# Fitting a nanobody to a DtxR-type helical surface

A helical surface that mixes carboxylates and histidines with small hydrophobic patches poses an awkward problem: a binder has to cover the nonpolar parts without stripping water from polar groups it cannot pair. Here the surface belongs to an HTH dtxR-type domain-containing protein from Bacillota, and the binder is a 117-residue nanobody.

Target sequence: MKLHASGEDYLEAILVLKKKLDMVRSVDVARHMGVSKPSVCVAVNTLKDGGFLTMDEDHLLHLTDVGREVAEKIYERHCFFTEQLIAAGVDPETAEVDACRIEHVISNESFERLKEAAFRNQESEISALSKAIKDKPIE

Starting nanobody: DVQLVESGGGVVQPGGSLRLSCVASGYISSNHSMGWYRQAPGKEREKVAHILFLDLTIYADSAKGRFTISRDESKNTVYLQMNSLRPEDTAAYYCRARERRSQAVYWGQGTLVTVSS

This is the structural model for those sequences.
């Protein structure tokens, strides 16, 4: 089942909140995301119906394995694009806003290839420096 | 609109510590990027530390290992813990917030840090 970007944002928020809090409730999500409690209620019910999260008898939120996989993927994309944009000279605040947009629209294949390309560029720079050193022999 | 008020500045000897606070009057959450900037006399304002969405932190090279930025959302407050202070850290320190949706930028009025022997 394919999620909308807003659903992915909710799953990511729950993942992040679980790292900070032992118990995550809808009120914690509402506060973290700056949205109304009714909006969270609607989103939580949709995500429960889709099999991405559960709510227990104490109204605590828990990610399913599928929900966690989605949340972790979005989290990884956010960090990668934020770091890459900052490395390219983008203002950190602008970088994070742009990363939040990119993380939802990029396919996993494109993301994986971008990660590989970023790694190759790093290797290329190291290799060029090594070659420049070797091309100036001591006599 | 968000109003930012810095406090915690002062005069300290080299090697000392200070904790700066930035209290926001409006709603501040992980949907705002918060940062500390500084400006020494006769110099351009420079970035010191940022706390980004998802609480990712970024530090200027001059601040790494000595300064720590943190956020307490329950108090609408961002902190800058400054340790091992040096004379070159002397500057006016400014809190900055950027709202994600509107891209609006808000600045505090600054708090002065003086490090002198």

Every structure here is predicted, and every outcome is inferred from those predictions rather than measured. Numbering runs sequentially along each chain and follows no antibody scheme. Each variant is made from, and compared with, the best design so far, called the template.

## R96L

Binder Arg96, in CDR3, becomes leucine. The starting design has no reliable placement on the target, so the arginine has no assignable partners. With this substitution, predicted binding goes down. The variant is no more clearly placed, leaving no contacts to explain the loss.

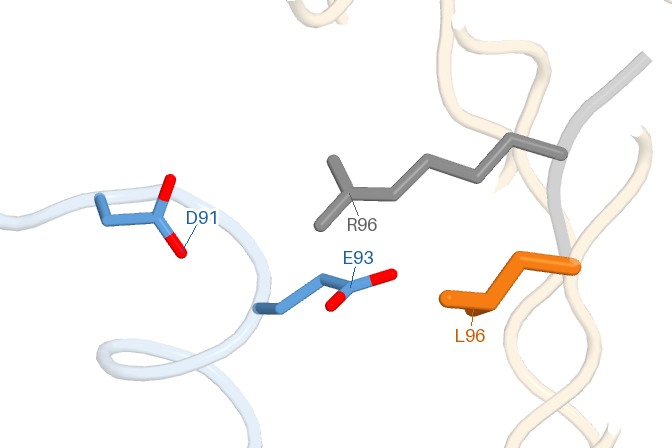
R96L is shown near target Asp91 and Glu93, with the old side chain gray, the new one orange and target residues blue. Throughout, dashed lines are the polar contacts of just the one model drawn; only those that persist from model to model count as bonds in the text.

## D55N+I58R

In CDR2, Asp55 becomes asparagine and Ile58 becomes arginine, neither having known partners. The pair likely disfavors complex formation. The docking remains uncertain, and neither substitution can be blamed separately.

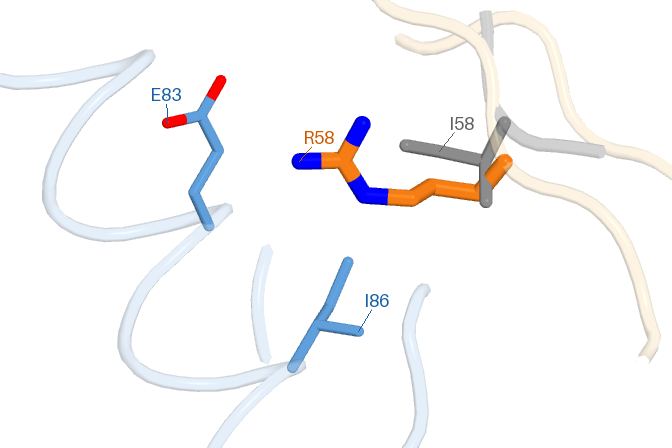
I58R is shown with target Glu83 and Ile86.

## F53L

Leucine replaces the aromatic Phe53 of CDR2, whose contacts are also undefined. Predicted affinity is lower than the template's. No dependable geometry emerges to say why, and the starting design remains the template.

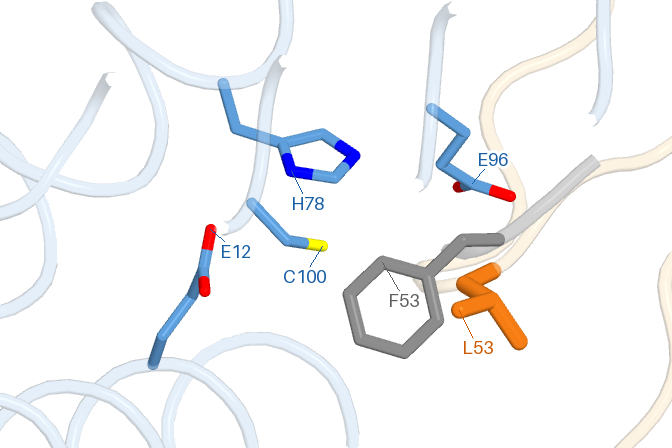
F53L is shown with target Glu12, His78, Glu96 and Cys100.

## L52D

Leu52, another CDR2 residue without assignable partners, becomes aspartate. If you make this substitution, predicted binding goes up sharply, and the variant becomes the template.

The nanobody now adopts a defined pose, with Asp52 hydrogen-bonding to target His78 and lying against target Glu96. Two neighboring carboxylates should carry a cost, but a directional bond to histidine, which a leucine side chain cannot make, may outweigh it by fixing the loop's position.

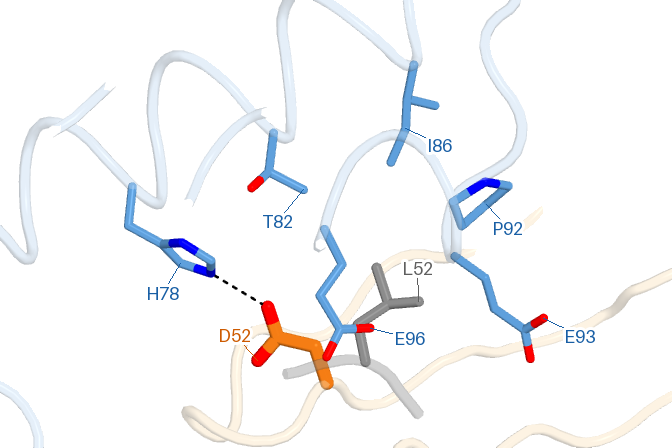
L52D is shown with target His78, Thr82, Ile86, Pro92, Glu93 and Glu96.

## R98F

Arg98 in CDR3, which rests against target Glu93 and forms a salt bridge with it, becomes phenylalanine. This likely favors complex formation, and it is carried forward.

The ring keeps contact with Glu93 and reaches target Val97. Meanwhile binder Phe53 gains contact with target His78 and loses a backbone hydrogen bond to target Glu96. Covering the valine is plausibly worth more than an ion pair that has to compete with water.

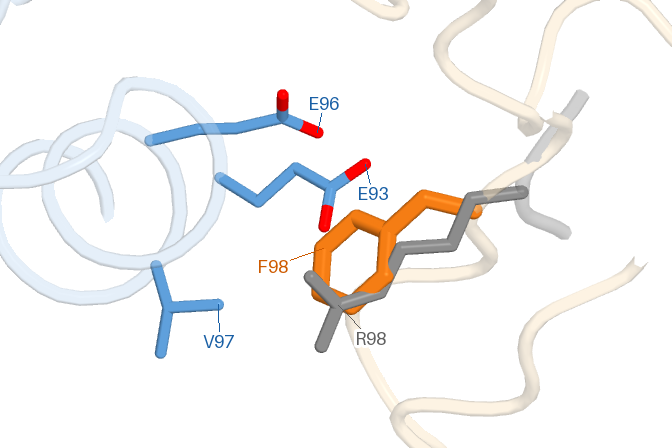
R98F is shown with target Glu93, Glu96 and Val97.

## N31S+F53W

Asn31 in CDR1 becomes serine, and Phe53 becomes tryptophan. The asparagine pairs backbone to backbone with target His32, while the phenylalanine touches target His78, Glu96 and Cys100. The variant's predicted affinity is higher, and both substitutions enter the template.

Ser31 keeps the backbone pairing. Trp53 leaves His78, retains Glu96 and Cys100, and extends to target Asp9, His32 and Met33, while its backbone hydrogen-bonds to His32 and Glu96. Binder Glu73 also gains a bond to that His32, although binder Ser29 stops packing against target Arg31. The broad reach of the indole is an attractive explanation, but neither substitution is tested alone.

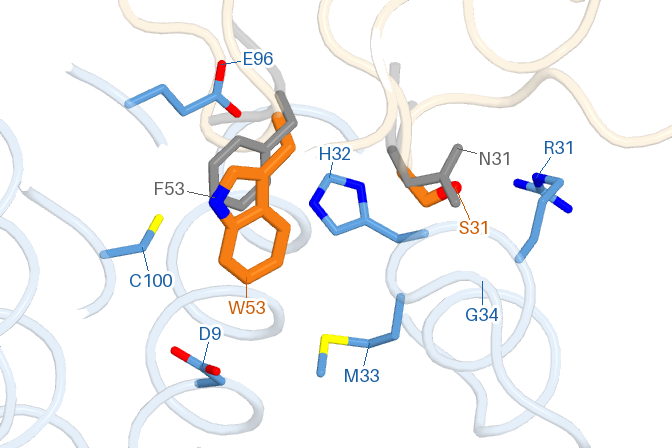
F53W and N31S are shown with target Asp9, Arg31, His32, Met33, Glu96 and Cys100.

## L54T

Leu54 in CDR2, nestled among target Glu12, Val16, Tyr75 and His78, becomes threonine. With this change, modelled binding drops steeply.

Threonine reaches only Tyr75 and His78. Binder Trp53 loses target Met33 and its backbone bond to target Glu96, and binder Glu73 loses its bond to target His32. The shorter, more polar side chain probably underfills the site and unsettles its neighbor.

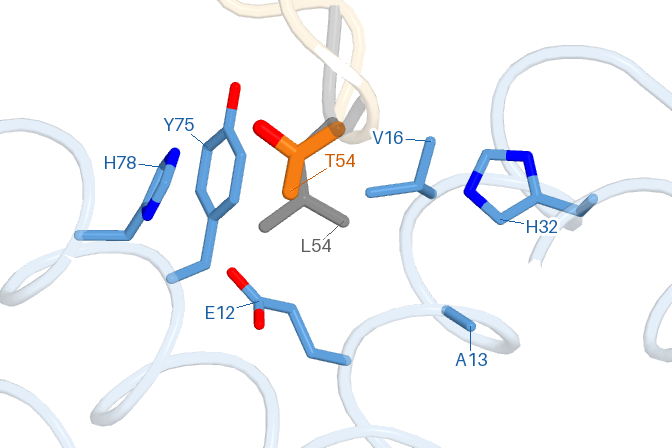
L54T is shown with target Glu12, Val16, Tyr75 and His78.

## L54F

The same leucine, with the same target partners, now becomes phenylalanine. This substitution is predicted to strongly disfavor complex formation.

The ring touches the residues that leucine does, and the only contact lost is the backbone bond from binder Trp53 to target His32. That hardly explains so large a penalty, though a bulky, flat ring may fit this space poorly.

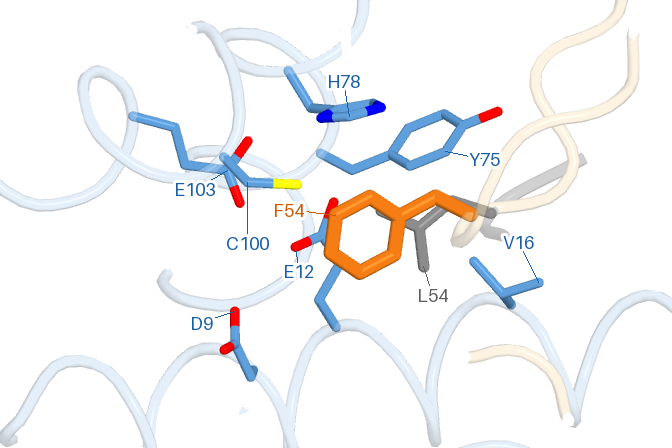
L54F is shown with target Glu12, Val16, Tyr75, His78 and Glu103.

## L56T

Leu56 in CDR2, which lies on target Cys79 and Thr82, becomes threonine. Computed affinity is far lower than the template's.

Thr56 finds no lasting partner. Target His78 trades its hydrogen bond with binder Asp52 for one with Trp53, which loses target Asp9, and binder Lys47 leaves target Pro92. A new bond from binder Ser31 to the backbone of target His32 does not compensate. Leucine's nonpolar reach seems to help hold CDR2 in register.

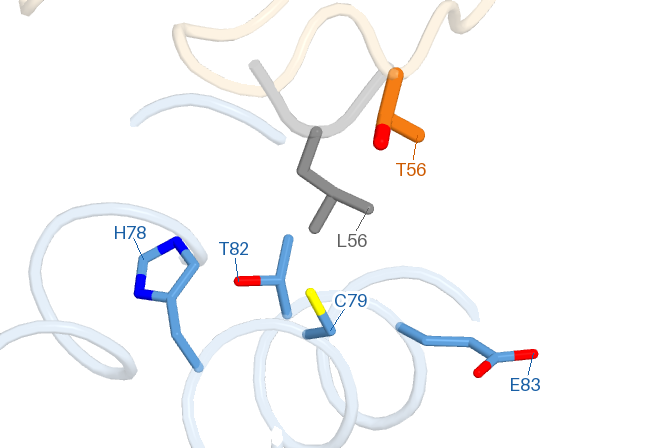
L56T is shown with target His78, Cys79, Thr82 and Glu83.

## L54A

Alanine replaces binder Leu54, which spans target Glu12, Val16, Tyr75 and His78. Make this substitution and predicted binding falls a long way.

Ala54 retains only Tyr75, to which it adds a backbone hydrogen bond. Binder Trp53 picks up target Glu12 and His78 while giving up Asp9, Met33 and its bond to His32. The tryptophan appears to slide toward the vacancy at the expense of its own contacts.

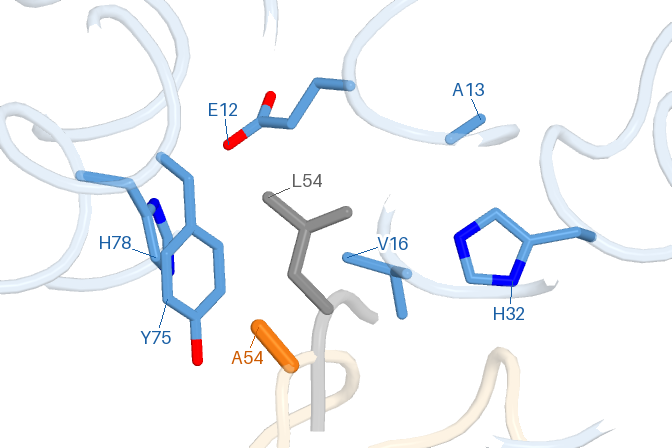
L54A is shown with target Glu12, Val16, His32, Tyr75 and His78.

## L54E

Glutamate now takes the place of Leu54 among those same target residues. The change likely disfavors complex formation, and heavily.

Glu54 reaches all of leucine's partners but brings negative charge close to target Glu12 and Glu103. Binder Trp53 again loses target Asp9, Met33 and the bond to His32. Repulsion probably contributes here, and the replacements together suggest a site that selects for both leucine's shape and its nonpolar character.

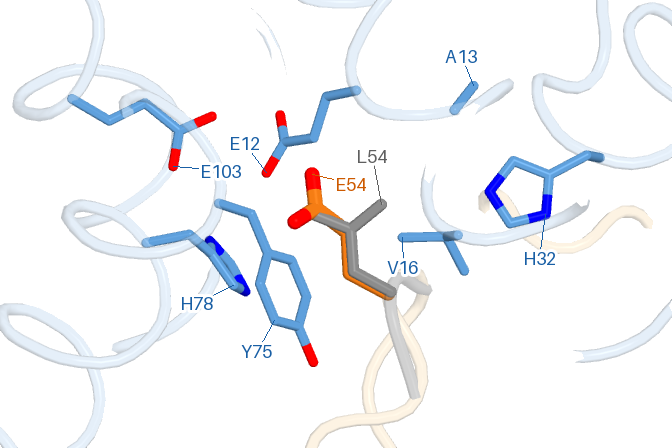
L54E is shown with target Glu12, Val16, Tyr75, His78 and Glu103.

## S30M

Ser30 in CDR1, which hydrogen-bonds to target His32, becomes methionine. Predicted affinity is similar to the template's, and the template is retained.

Methionine only grazes the histidine, and binder Trp53 no longer packs against target Glu96. The serine's bond seems to contribute little, perhaps because water serves about as well.

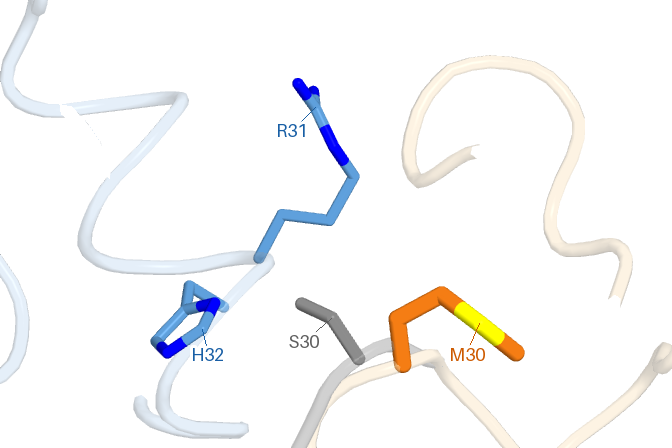
S30M is shown with target Arg31 and His32.

## S33L+F98Y

Ser33 in CDR1, hydrogen-bonded to target Glu96, becomes leucine, while Phe98, lying on target Glu93 and Val97, becomes tyrosine. If you make both, expected binding goes down sharply.

Leu33 touches target Pro92 and Glu93, but Glu96 loses its bonds to binder Ser33, His50 and the Trp53 backbone. Tyr98 keeps only Glu93, and binder Arg101 gains a bond to the backbone of target Gly34. Stranding the carboxylate could be costly, as could uncovering Val97, and this variant cannot separate the two.

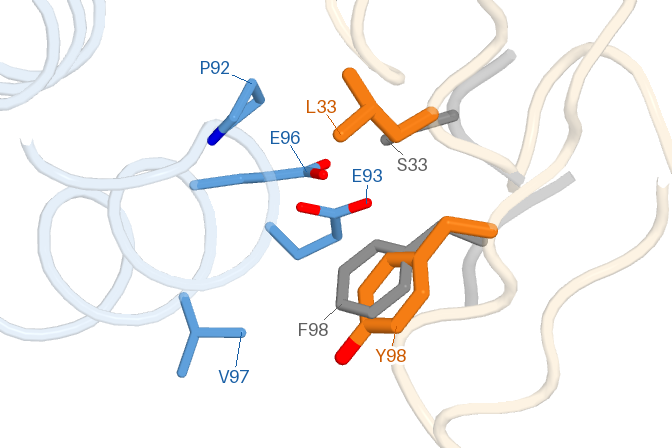
S33L and F98Y are shown with target Pro92, Glu93, Glu96 and Val97.

## F98R

Binder Phe98, on target Glu93 and Val97, returns to arginine. The reversion is expected to strongly disfavor complex formation.

The salt bridge to Glu93 comes back, and binder Arg100 forms another with target Asp9, but the Val97 contact disappears. Both directions of this exchange suggest that nonpolar packing matters more at this position than charge pairing.

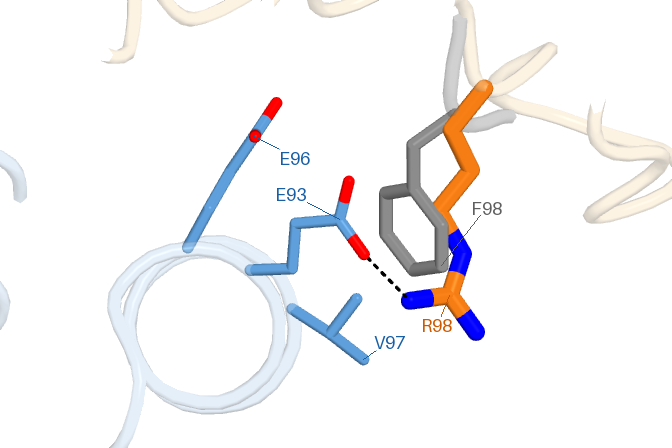
F98R is shown with target Glu93, Glu96 and Val97.

## S31P

Binder Ser31, whose backbone pairs with that of target His32, becomes proline. The variant has lower modelled affinity than the template.

Proline merely brushes target His32 and Met33, and binder Trp53 loses target Asp9 and Met33. Proline has no amide hydrogen and restricts the main chain, either of which could break the pairing. New contacts from binder Leu54 and Arg100 apparently do not make up for it.

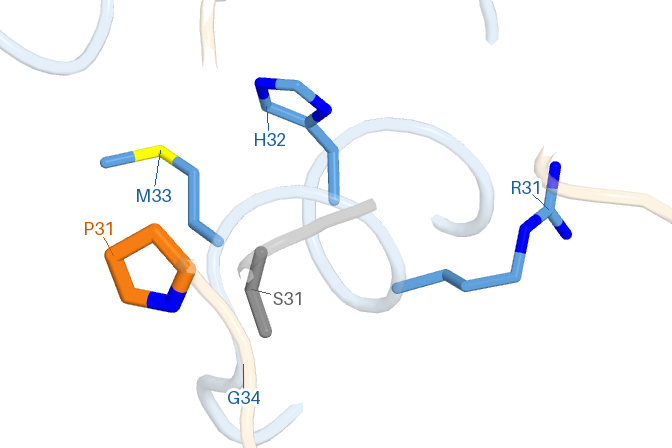
S31P is shown with target Arg31, His32, Met33 and Gly34.

## S30R+S33A

Binder Ser30 and Ser33, bonded respectively to target His32 and Glu96, become arginine and alanine. With both in place, predicted binding goes down.

Arg30 lies against His32, near the like charge of target Lys20, and Ala33 scarcely reaches Glu96. Binder His50 loses its bond to Glu96, and binder Glu73 its bond to His32. Either substitution could be responsible, although both variants that remove Ser33 also cost His50 its bond, hinting at a cooperative network.

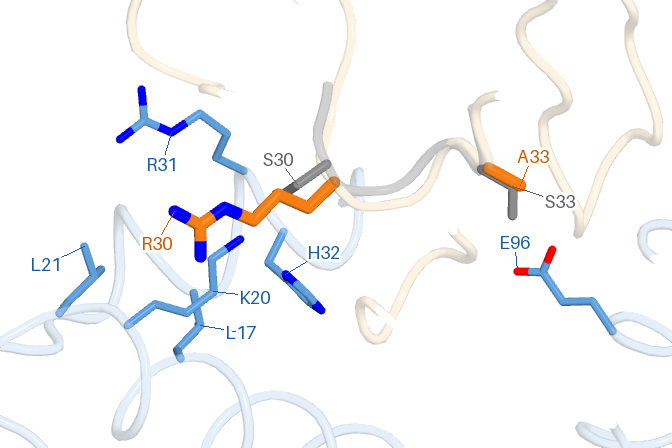
S30R and S33A are shown with target Lys20, Arg31, His32 and Glu96.

## R96L on the current template

Binder Arg96, which now lies against target Glu93 and forms a salt bridge with it, becomes leucine. This likely disfavors complex formation.

Leucine keeps the contact without the charge pairing. Binder Tyr37 bonds to Glu93 instead, and binder Ile58 and Arg101 gain contacts, but Trp53 and Glu73 lose their bonds to target Glu96 and His32, respectively. Unlike the ion pair at binder position 98, this one appears worth keeping.

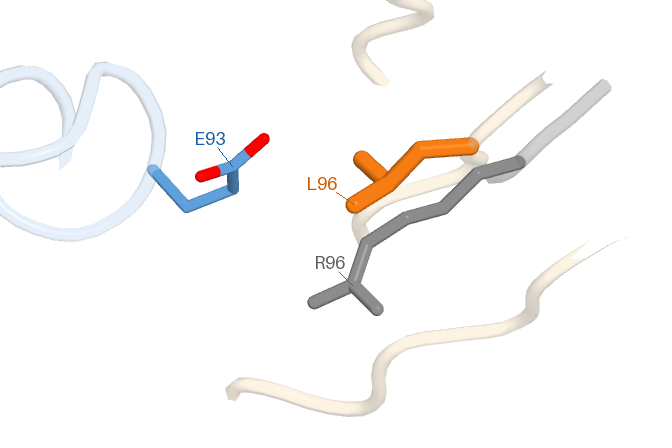
R96L is shown with target Glu93.

## S30D

Aspartate replaces binder Ser30, a hydrogen-bond partner of target His32. Computed affinity is about the same, so the template stands.

Asp30 instead lies against target Arg31 and forms a salt bridge, apparently exchanging one modest polar interaction for another.

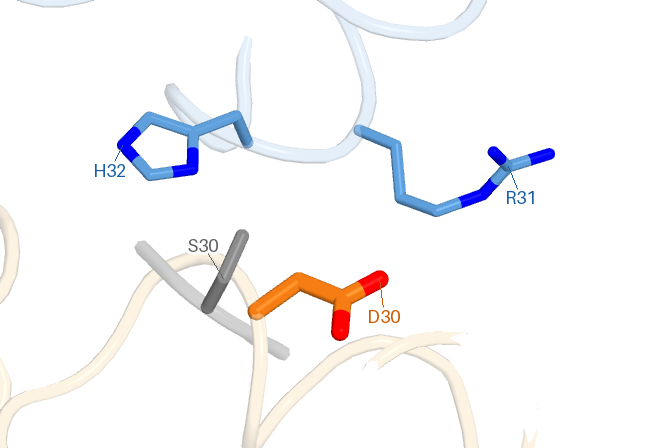
S30D is shown with target Arg31 and His32.

## The resulting design and what the target wants

The best design is N31S+L52D+F53W+R98F, with far better predicted binding than the start and a confidently modelled interface.

Final nanobody: DVQLVESGGGVVQPGGSLRLSCVASGYISSSHSMGWYRQAPGKEREKVAHIDWLDLTIYADSAKGRFTISRDESKNTVYLQMNSLRPEDTAAYYCRAFERRSQAVYWGQGTLVTVSS

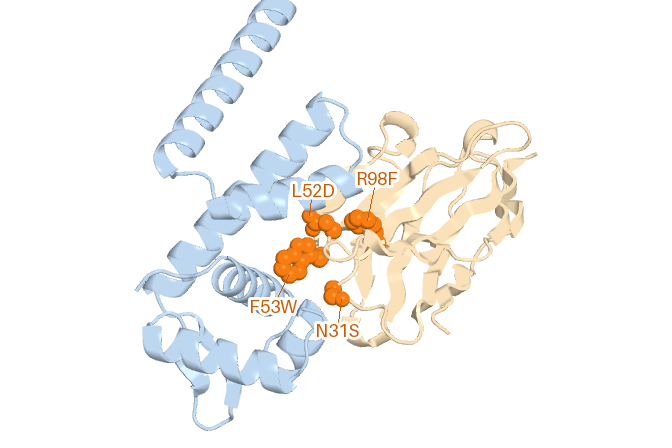
The whole final complex is shown with the target pale blue, the binder pale orange and the side chains that differ from the start as orange spheres.

The predictions favor an interface centered on CDR2. Asp52 supplies a hydrogen-bond partner for target His78, and a large aromatic at position 53 spans target Asp9, His32, Met33, Glu96 and Cys100, although tryptophan's benefit is seen only together with N31S. Position 54 needs leucine's fit against target Val16 and Tyr75, and Leu56 provides nonpolar cover for target Cys79 and Thr82.

Around that core, the models favor phenylalanine at binder position 98 to reach target Val97, and arginine at 96 to pair with target Glu93. In CDR1 they favor a backbone at 31 that can pair with target His32, and probably a small hydrogen-bond donor at 33 for target Glu96. Position 30 is more forgiving, accepting methionine or aspartate with little predicted change.

The predictions argue against smaller, aromatic or acidic replacements for Leu54, threonine at 56 and proline at 31. They also argue against adding positive charge simply because the target surface is acidic, since a salt bridge can be a poor trade for well-placed nonpolar packing.